# Nanobody edits against a Helicobacter acylphosphatase

The target was an acylphosphatase from an unclassified Helicobacter.

Target sequence: MTKTIKITITGKVQGVGYRKFSKANADTLGITGTSKNLADGSVEIYAQGEQAPLDTFLDLLKTGPQRANVNDLKCEAIAGKHFSHFEILE

Starting nanobody, numbered sequentially along the chain: QVQLQESGGGLVQTGGSLRLSCKASGRTISDYVVAWSRQAPGKQREFVASIGDGKRITYYSGSVKGRFTVSRDNAKETVYLQMNDLKPEDSAVYYCAATLEPGAYSDLDLYDYWGRGTQVTVSS

In silico complex, binder last:
């Protein structure tokens, strides 16, 4: 069953390759969605996929790439969105 | 082996607030992922929110979007569910649950230890 979650990541997460890290891992796991830097310094990710791949993706996101320092990761289940691929939004 | 006891339920009017507590004994709550679930009469058990064994990841169902906050106080061996802007559809028995499985998130089948529940009733 396909699920969609909105993920907000705080910490040292912009300018450290976080969005590229998220896309590489999403593509490997068959997850679609978006990754976007927000004005408050956080990263916003929409992730759509199956339960197990999504849980693996969350595990990877809470670690992040080597240069990142992830403080908090907040997930919210949402409905009504469709994503055909994973895209970094500028 | 951890033992869990919920408290803080009761009767509240629509728009009101309650804070539920999940007190742990037997083991240190900081080692566990903790989830809140709820079950209304005639309904299936529903995931509400969870908080990771560190305080780095929280997960909320769409049904409680923006109204509930899960938190933990490891010094008090307690996990909280702050419930604001309560609605009649929030009426249920609320259960806390715990697991050592770090990837449990919203999958209630992965939670091994369960409290006895606390009743929340939201009146119109």
């Amino acid at each position: 069953m396909t699920k969609t979650i909105k993920i907000t990541i705080t910490g040292k997460v912009q300018g450290v390759g976080y969005r590229k890290f998220s896309k590489a891992n999403a593509d490997t796991l068959g997850i679609t969605g978006t990754s976007k830097n927000l004005a408050d310094g956080s990263v916003e990710i929409y992730a759509q996929g199956e339960q197990a791949p999504l849980d693996t993706f969350l595990d990877l996101l809470k670690t992040g790439p080597q240069r990142a320092n992830v403080n908090d990761l907040k997930c919210e289940a949402i409905a009504g969105k469709h994503f055909s691929h994973f895209e970094i939004l500028e | 082996q951890v033992q869990l006891q919920e408290s803080g339920g009761g009767l509240v009017q629509t728009g009101g607030s309650l804070r539920l507590s999940c007190k742990a004994s037997g083991r240190t709550i900081s080692d566990y992922v903790v989830a809140w679930s709820r079950q209304a009469p005639g309904k299936q058990r529903e995931f509400v929110a969870s908080i990771g064994d560190g305080k780095r990841i929280t997960y909320y169902s769409g049904s409680v979007k923006g109204r509930f906050t899960v938190s933990r106080d490891n010094a008090k061996e307690t996990v909280y569910l702050q419930m604001n802007d309560l609605k009649p559809e929030d009426s249920a028995v609320y259960y806390c649950a715990a697991t050592l499985e770090p990837g449990a998130y919203s999958d209630l089948d992965l939670y091994d230890y369960w409290g006895r529940g606390t009743q929340v009733t939201v009146s119109s």

All structures and outcomes below came from computational prediction rather than measurement, and real binding may differ.

## T58I

In the model, T58I appeared to compromise binding severely, and the starting design remained the current lead. Binder Thr58, in CDR2, had formed backbone-to-backbone hydrogen bonds with target Leu73 and Cys75, in the manner of paired β-strands. With isoleucine, no reliable complex was predicted. Isoleucine can make the same backbone bonds, so these contacts did not explain the loss, although the threonine hydroxyl may have mattered.

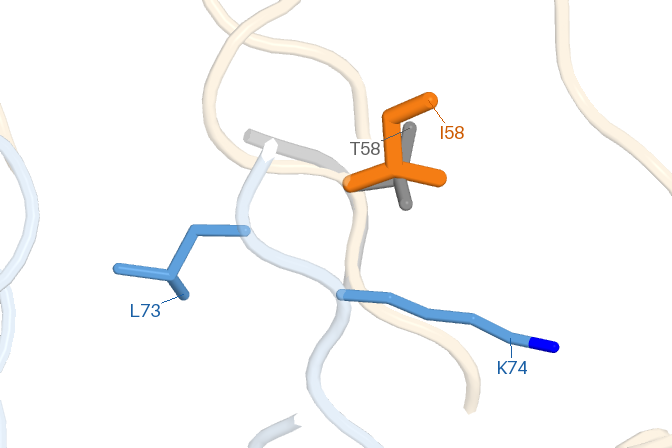
T58I laid onto the earlier pose near target Leu73 and Lys74, with the old side chain gray, the new one orange and target residues blue. Throughout, dashed lines are the polar contacts of just the one model drawn; the description keeps to bonds found in a majority of the models.

## I57G, T58R and Y59F

For the I57G, T58R and Y59F variant, predicted affinity fell far below that of the current lead, and the edits were dropped. In CDR2, Ile57 had rested against target Leu73, Thr58 had paired with the target strand, and Tyr59 had packed against target Ile5, Leu58 and Cys75. The variant had no dependable bound position. Changing consecutive residues may have disturbed the strand pairing, but no single edit could be blamed.

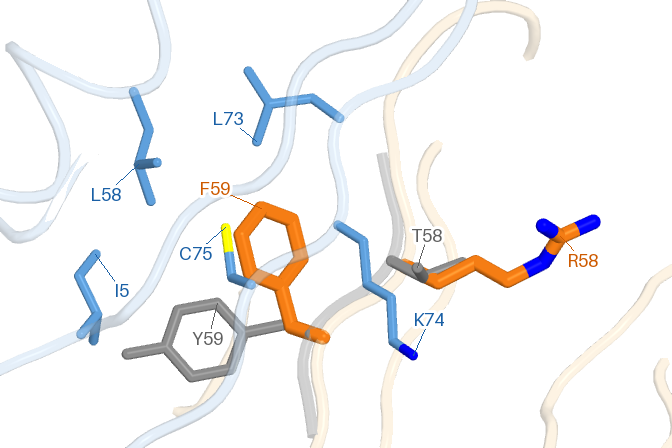
Y59F and T58R laid onto the earlier pose, with target Ile5, Leu58, Leu73, Lys74 and Cys75.

## P102I

P102I was predicted to reduce affinity sharply compared with the current lead and was not kept. Binder Pro102, in CDR3, had only grazed target Lys62, yet the model could not place the variant with confidence. Proline restricts backbone rotation, so its value plausibly lay in shaping the loop.

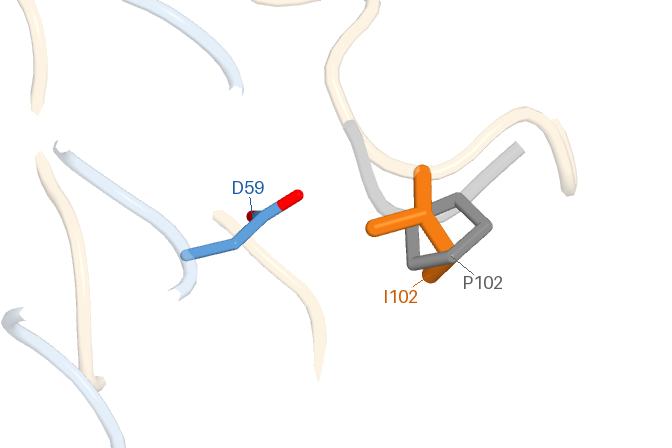
P102I beside target Asp59.

## I57V

The I57V variant was a better predicted binder than the current lead and replaced it. Ile57 in CDR2 had packed against target Leu73. Valine, one carbon smaller, kept that contact and also met target Lys62, while binder Tyr105 gained a hydrogen bond to the same lysine. A smaller hydrophobic side chain may have let the surfaces settle together more favorably.

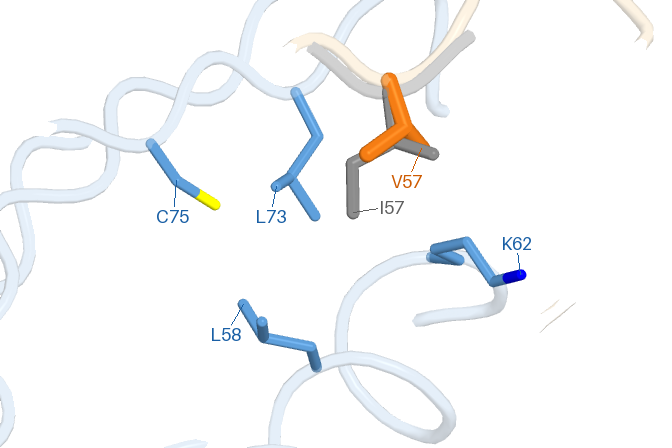
I57V among target Leu58, Lys62, Leu73 and Cys75.

## R56I, Y59W and P102Y

R56I, Y59W and P102Y yielded a binder expected to grip the target far less firmly than the current lead, and were discarded. In CDR2, Arg56 had hydrogen-bonded to the backbone of target Val70 and Leu73, and Tyr59 had lain against target Leu58 and Cys75. The backbone of Pro102 in CDR3 had bonded to target Lys62. No credible complex emerged. The loss of arginine's polar group, the bulk of tryptophan and the removal of proline were all possible causes.

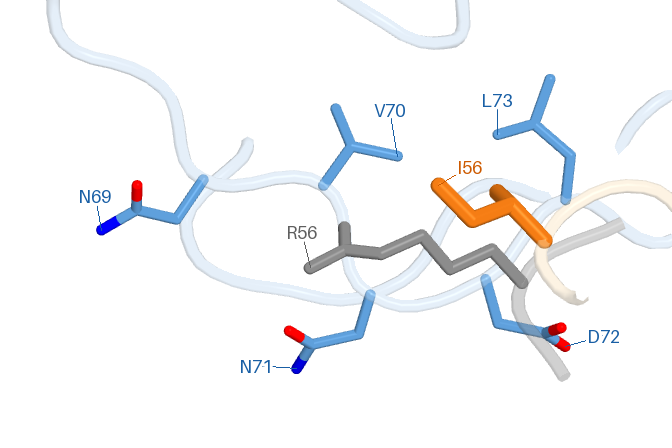
R56I alongside target Asn69 through Leu73.

## Y105W

In the prediction, Y105W appeared to weaken binding greatly, leaving the current lead unchanged. Tyr105 in CDR3 had packed against Asp55 and Leu58 on the target helix and hydrogen-bonded to target Asp59 and Lys62. With tryptophan, the bound arrangement became uncertain. The larger ring lacks tyrosine's hydroxyl and, in this sequence background, apparently could not make up for its polar contacts.

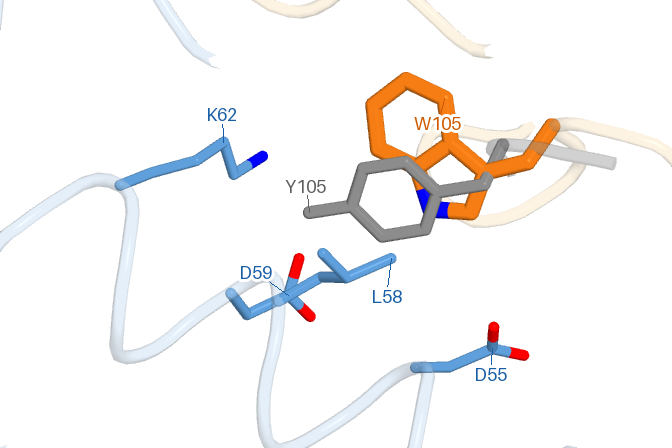
Y105W with target Asp55, Leu58, Asp59 and Lys62.

## R56K, G103E and S106Y

For the R56K, G103E and S106Y variant, computed affinity dropped steeply relative to the current lead, and none of the edits was retained. Arg56 in CDR2 had bonded to the target strand's backbone, while Gly103 and Ser106 in CDR3 had just brushed target Asp59 and Gln51, respectively. The model found no convincing placement. Lysine keeps arginine's charge but offers fewer hydrogen-bond donors, glutamate could have repelled target Asp59, and tyrosine could have crowded the helix. These effects could not be separated.

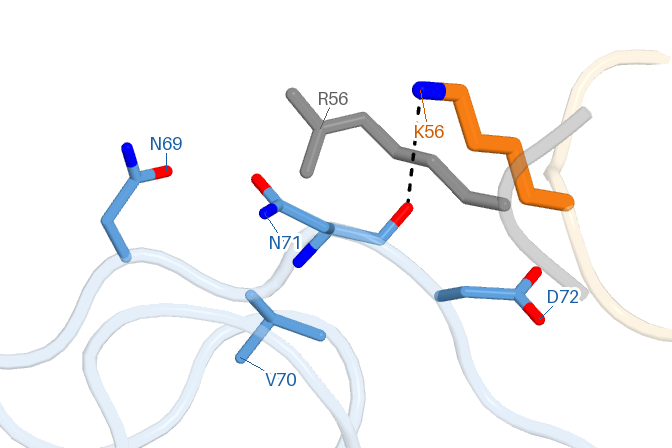
R56K near target Asn69, Val70, Asn71 and Asp72.

## Y59Q, G103D and S106T

Together, Y59Q, G103D and S106T were predicted to reduce affinity drastically against the current lead and were set aside. No trustworthy complex was obtained. Glutamine removed the CDR2 aromatic ring that had covered target Leu58 and Cys75. In CDR3, aspartate put a negative charge near target Asp59, and threonine added a methyl group near target Gln51. Lost packing and charge repulsion were plausible but unproven explanations.

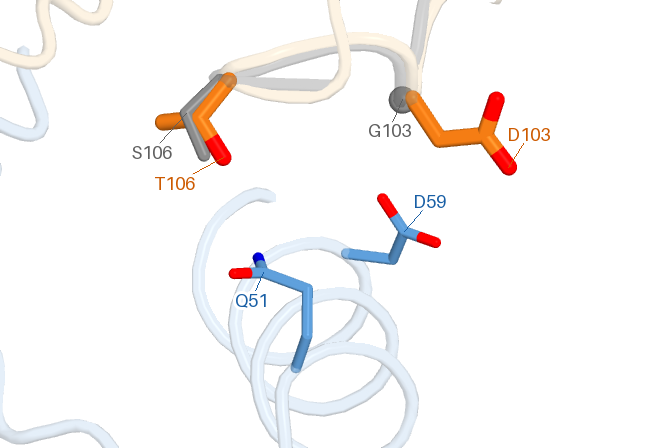
G103D and S106T laid onto the earlier pose, with target Gln51 and Asp59.

## Y105W and D107R

The Y105W and D107R variant was modelled as a better binder than the current lead, and both CDR3 edits were carried forward. Trp105 lost tyrosine's hydrogen bond to target Lys62, but still bonded to target Asp59, packed against Asp55 and Leu58, and now reached Leu73. Binder Asp107 had made no consistent contact, whereas Arg107 leaned on target Gln51 and formed a salt bridge with target Asp55.

Because Y105W alone had failed on the same lead, D107R accounted for the rescue, probably by placing a complementary charge beside the acidic helix. Whether tryptophan added anything remained unknown, since D107R was not tested with tyrosine.

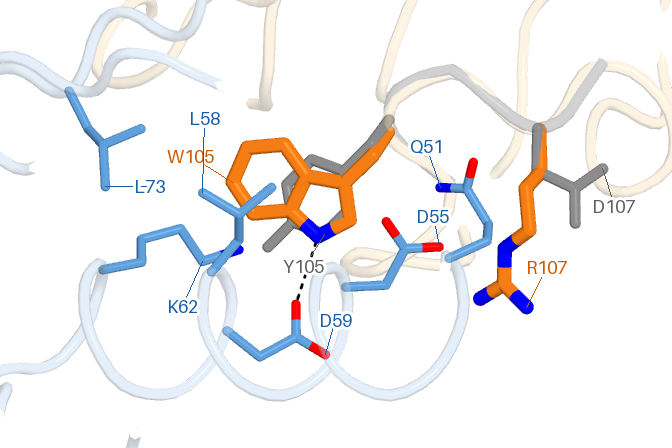
Y105W and D107R with target Gln51, Asp55, Leu58, Asp59, Lys62 and Leu73.

## V33K, V57A and L100Q

V33K, V57A and L100Q yielded a binder predicted to grip the target more firmly, and it became the current lead. Binder positions 33 in CDR1 and 100 in CDR3 had no stable target contact before or after becoming polar. In CDR2, Ala57 kept valine's contact with target Lys62 but lost the one with Leu73.

Elsewhere, binder Asp53 gained a salt bridge to target Lys62, Trp105 packed against that lysine, and the Gly103 backbone hydrogen-bonded to target Asp59. Alanine may have made room around the lysine, but indirect effects of the other edits could not be excluded.

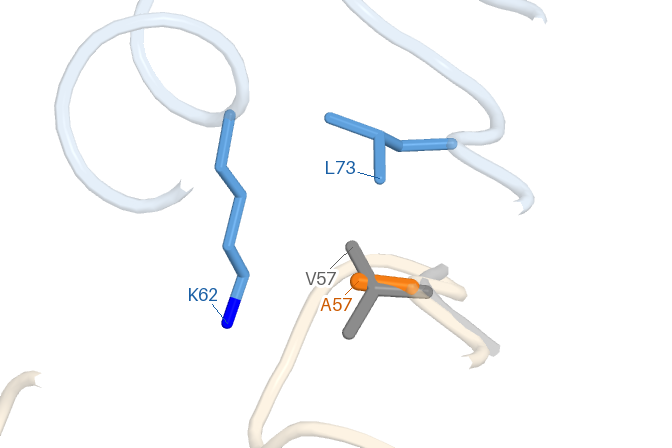
V57A with target Lys62 and Leu73.

## D31T, K55G and A57V

In the model, D31T, K55G and A57V appeared to compromise binding relative to the current lead and were not adopted. Binder position 31 in CDR1 made no lasting contact with either side chain. In CDR2, glycine removed the packing of Lys55 against target Val70, while Val57 regained contact with target Leu73.

Binder Arg56 shifted toward target Asn71, losing its packing and salt bridge with Asp72, and Trp105 no longer packed against target Lys62. A more flexible loop or a bulkier residue 57 might have caused these shifts.

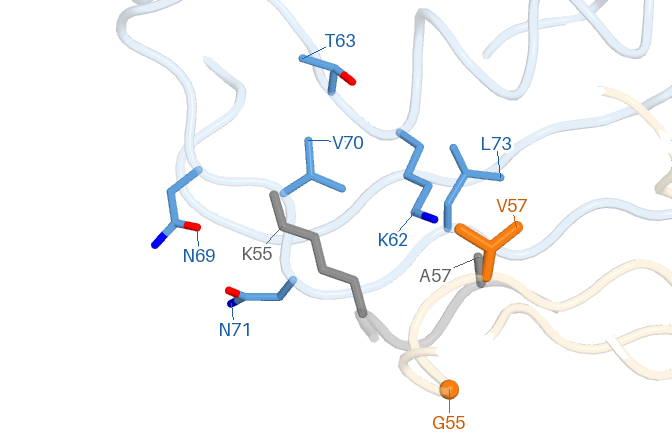
A57V and K55G near target Lys62, Val70, Asn71 and Leu73.

## Y59H, P102I and G103E

For the Y59H, P102I and G103E variant, expected affinity fell far below that of the current lead, which was retained. The model gave no reliable binding arrangement. Histidine put a smaller, more polar ring where Tyr59 of CDR2 had met target Leu58 and Cys75. In CDR3, Pro102 had lightly touched target Asp59, and the Gly103 backbone had bonded to it. P102I had already failed alone, and glutamate added a possible charge conflict, so histidine's own effect was unresolved.

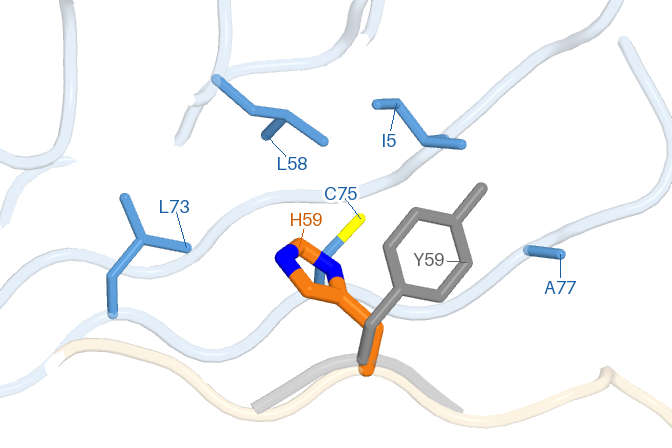
Y59H laid onto the earlier pose, with target Ile5, Leu58, Leu73, Cys75 and Ala77.

## Y59V

Y59V was predicted to reduce affinity severely compared with the current lead and was rejected. Tyr59 in CDR2 had spanned target Leu58 and Cys75, and with valine no well-defined complex was found. This single edit suggested that hydrophobic character was insufficient here, and that the patch between helix and strand needed tyrosine's reach or shape.

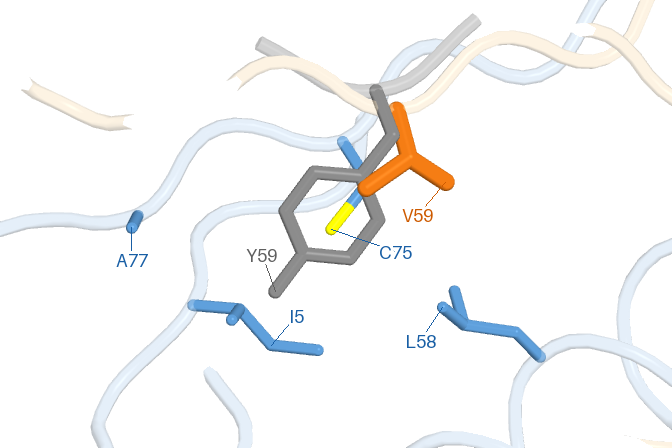
Y59V facing target Ile5, Leu58, Cys75 and Ala77.

## S106G

The S106G variant was a worse predicted binder than the current lead and was not kept. Ser106 in CDR3 had made marginal contact with target Gln51. Glycine lost it, although binder Trp105 gained packing against target Cys75. The small polar side chain may have helped by meeting the glutamine or by limiting loop flexibility.

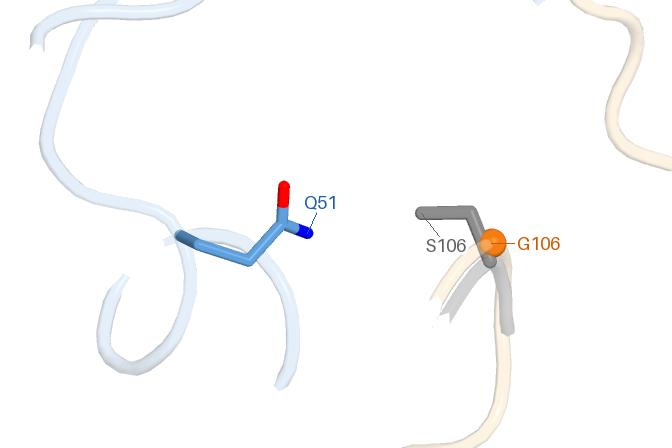
S106G near target Gln51.

## D53N and P102I

D53N and P102I yielded a binder expected to grip the target much less firmly than the current lead, and both were dropped. Asn53 in CDR2 kept the backbone hydrogen bond to target Lys62, but a neutral hydrogen bond replaced aspartate's salt bridge. Ile102 in CDR3 packed against target Asp59, which proline had only skimmed.

Binder Lys55 lost its packing with target Val70, Arg56 its salt bridge with target Asp72, and Trp105 its packing with target Leu73. Given the earlier result for P102I alone, the decline could not be assigned to the missing charge.

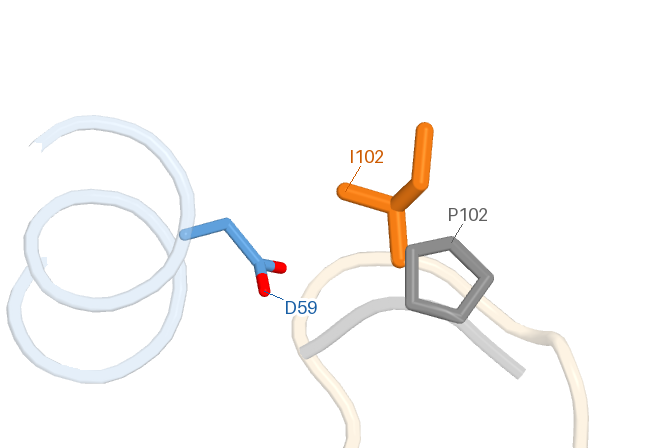
P102I next to target Asp59.

## G52S

In the prediction, G52S appeared to boost binding, and the variant became the current lead. Binder position 52 in CDR2 made only glancing contact with target Lys62 as either glycine or serine. Binder Ala57 gained packing against target Leu73, while Lys55 lost its packing against target Val70. Serine may have steadied the loop, but the contacts offered no clear explanation.

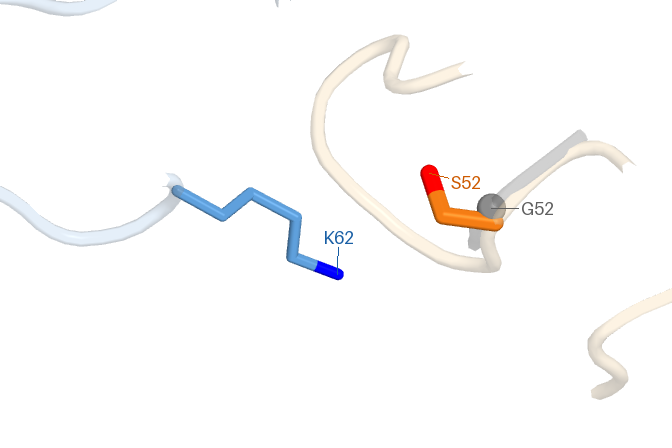
G52S near target Lys62.

## K55L

For the K55L variant, predicted affinity stayed about level with the current lead, so lysine was kept. Binder Lys55 in CDR2 had loosely touched target Lys62, Asn69 and Val70, whereas leucine packed against Lys62 and Val70. The added packing brought no evident benefit, and the positive charge seemed dispensable.

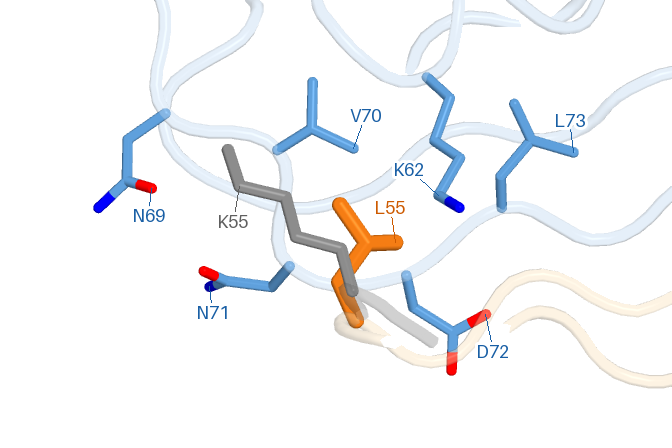
K55L with target Lys62 and Asn69 through Leu73.

## K55Y

K55Y was predicted to reduce affinity compared with the current lead and was not retained. In place of lysine's light contacts, the CDR2 tyrosine packed against target Lys62 alone. Binder Asp53 lost its backbone hydrogen bond to that lysine, and Arg107 lost its packing against target Ala52. Since leucine was tolerated, the bulky ring was a likelier cause than the lost charge.

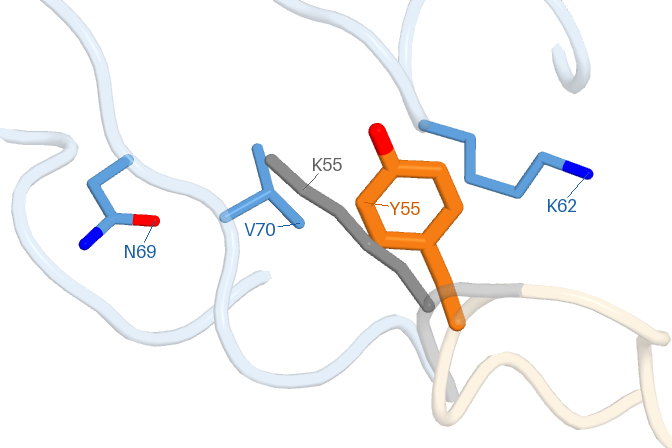
K55Y with target Lys62, Asn69 and Val70.

## The resulting design

The best design was the lead established by G52S. It differed from the start by V33K, G52S, I57A, L100Q, Y105W and D107R, and was predicted to bind far better, with a confidently modelled interface.

Final sequence: QVQLQESGGGLVQTGGSLRLSCKASGRTISDYKVAWSRQAPGKQREFVASISDGKRATYYSGSVKGRFTVSRDNAKETVYLQMNDLKPEDSAVYYCAATQEPGAWSRLDLYDYWGRGTQVTVSS

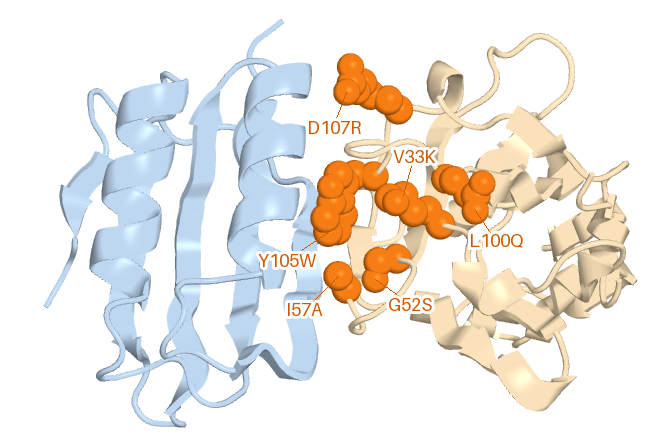
The final complex, with the target pale blue, the binder pale orange and side chains that differ from the start as orange spheres.

## What the predictions favored

Along the target strand, the predictions favored backbone pairing from binder Arg56, Thr58 and framework Tyr60 to target Leu73, Cys75 and Ala77. Tyr60 also packed against target Lys74 and Glu76. Threonine was preferred over isoleucine at binder position 58, and a small side chain suited position 57. Tyr59 covered target Leu58 and Cys75, and every design replacing it fared poorly, although only valine was tested alone.

The best design also matched the target's charges, with binder Asp53 against target Lys62, Arg56 against target Asp72, and Arg107 against target Asp55. A large aromatic residue able to hydrogen-bond suited binder position 105, over target Asp55, Leu58 and Asp59, but tryptophan succeeded only alongside Arg107. Serine was preferred over glycine at binder positions 52 and 106, the latter ultimately bonding to target Gln51.

The predictions argued against replacing binder Pro102 or placing tyrosine at position 55, where lysine and leucine both served. Less directly, they argued against acidic replacements for binder Gly103 beside target Asp59, which were tested only in combination with other edits.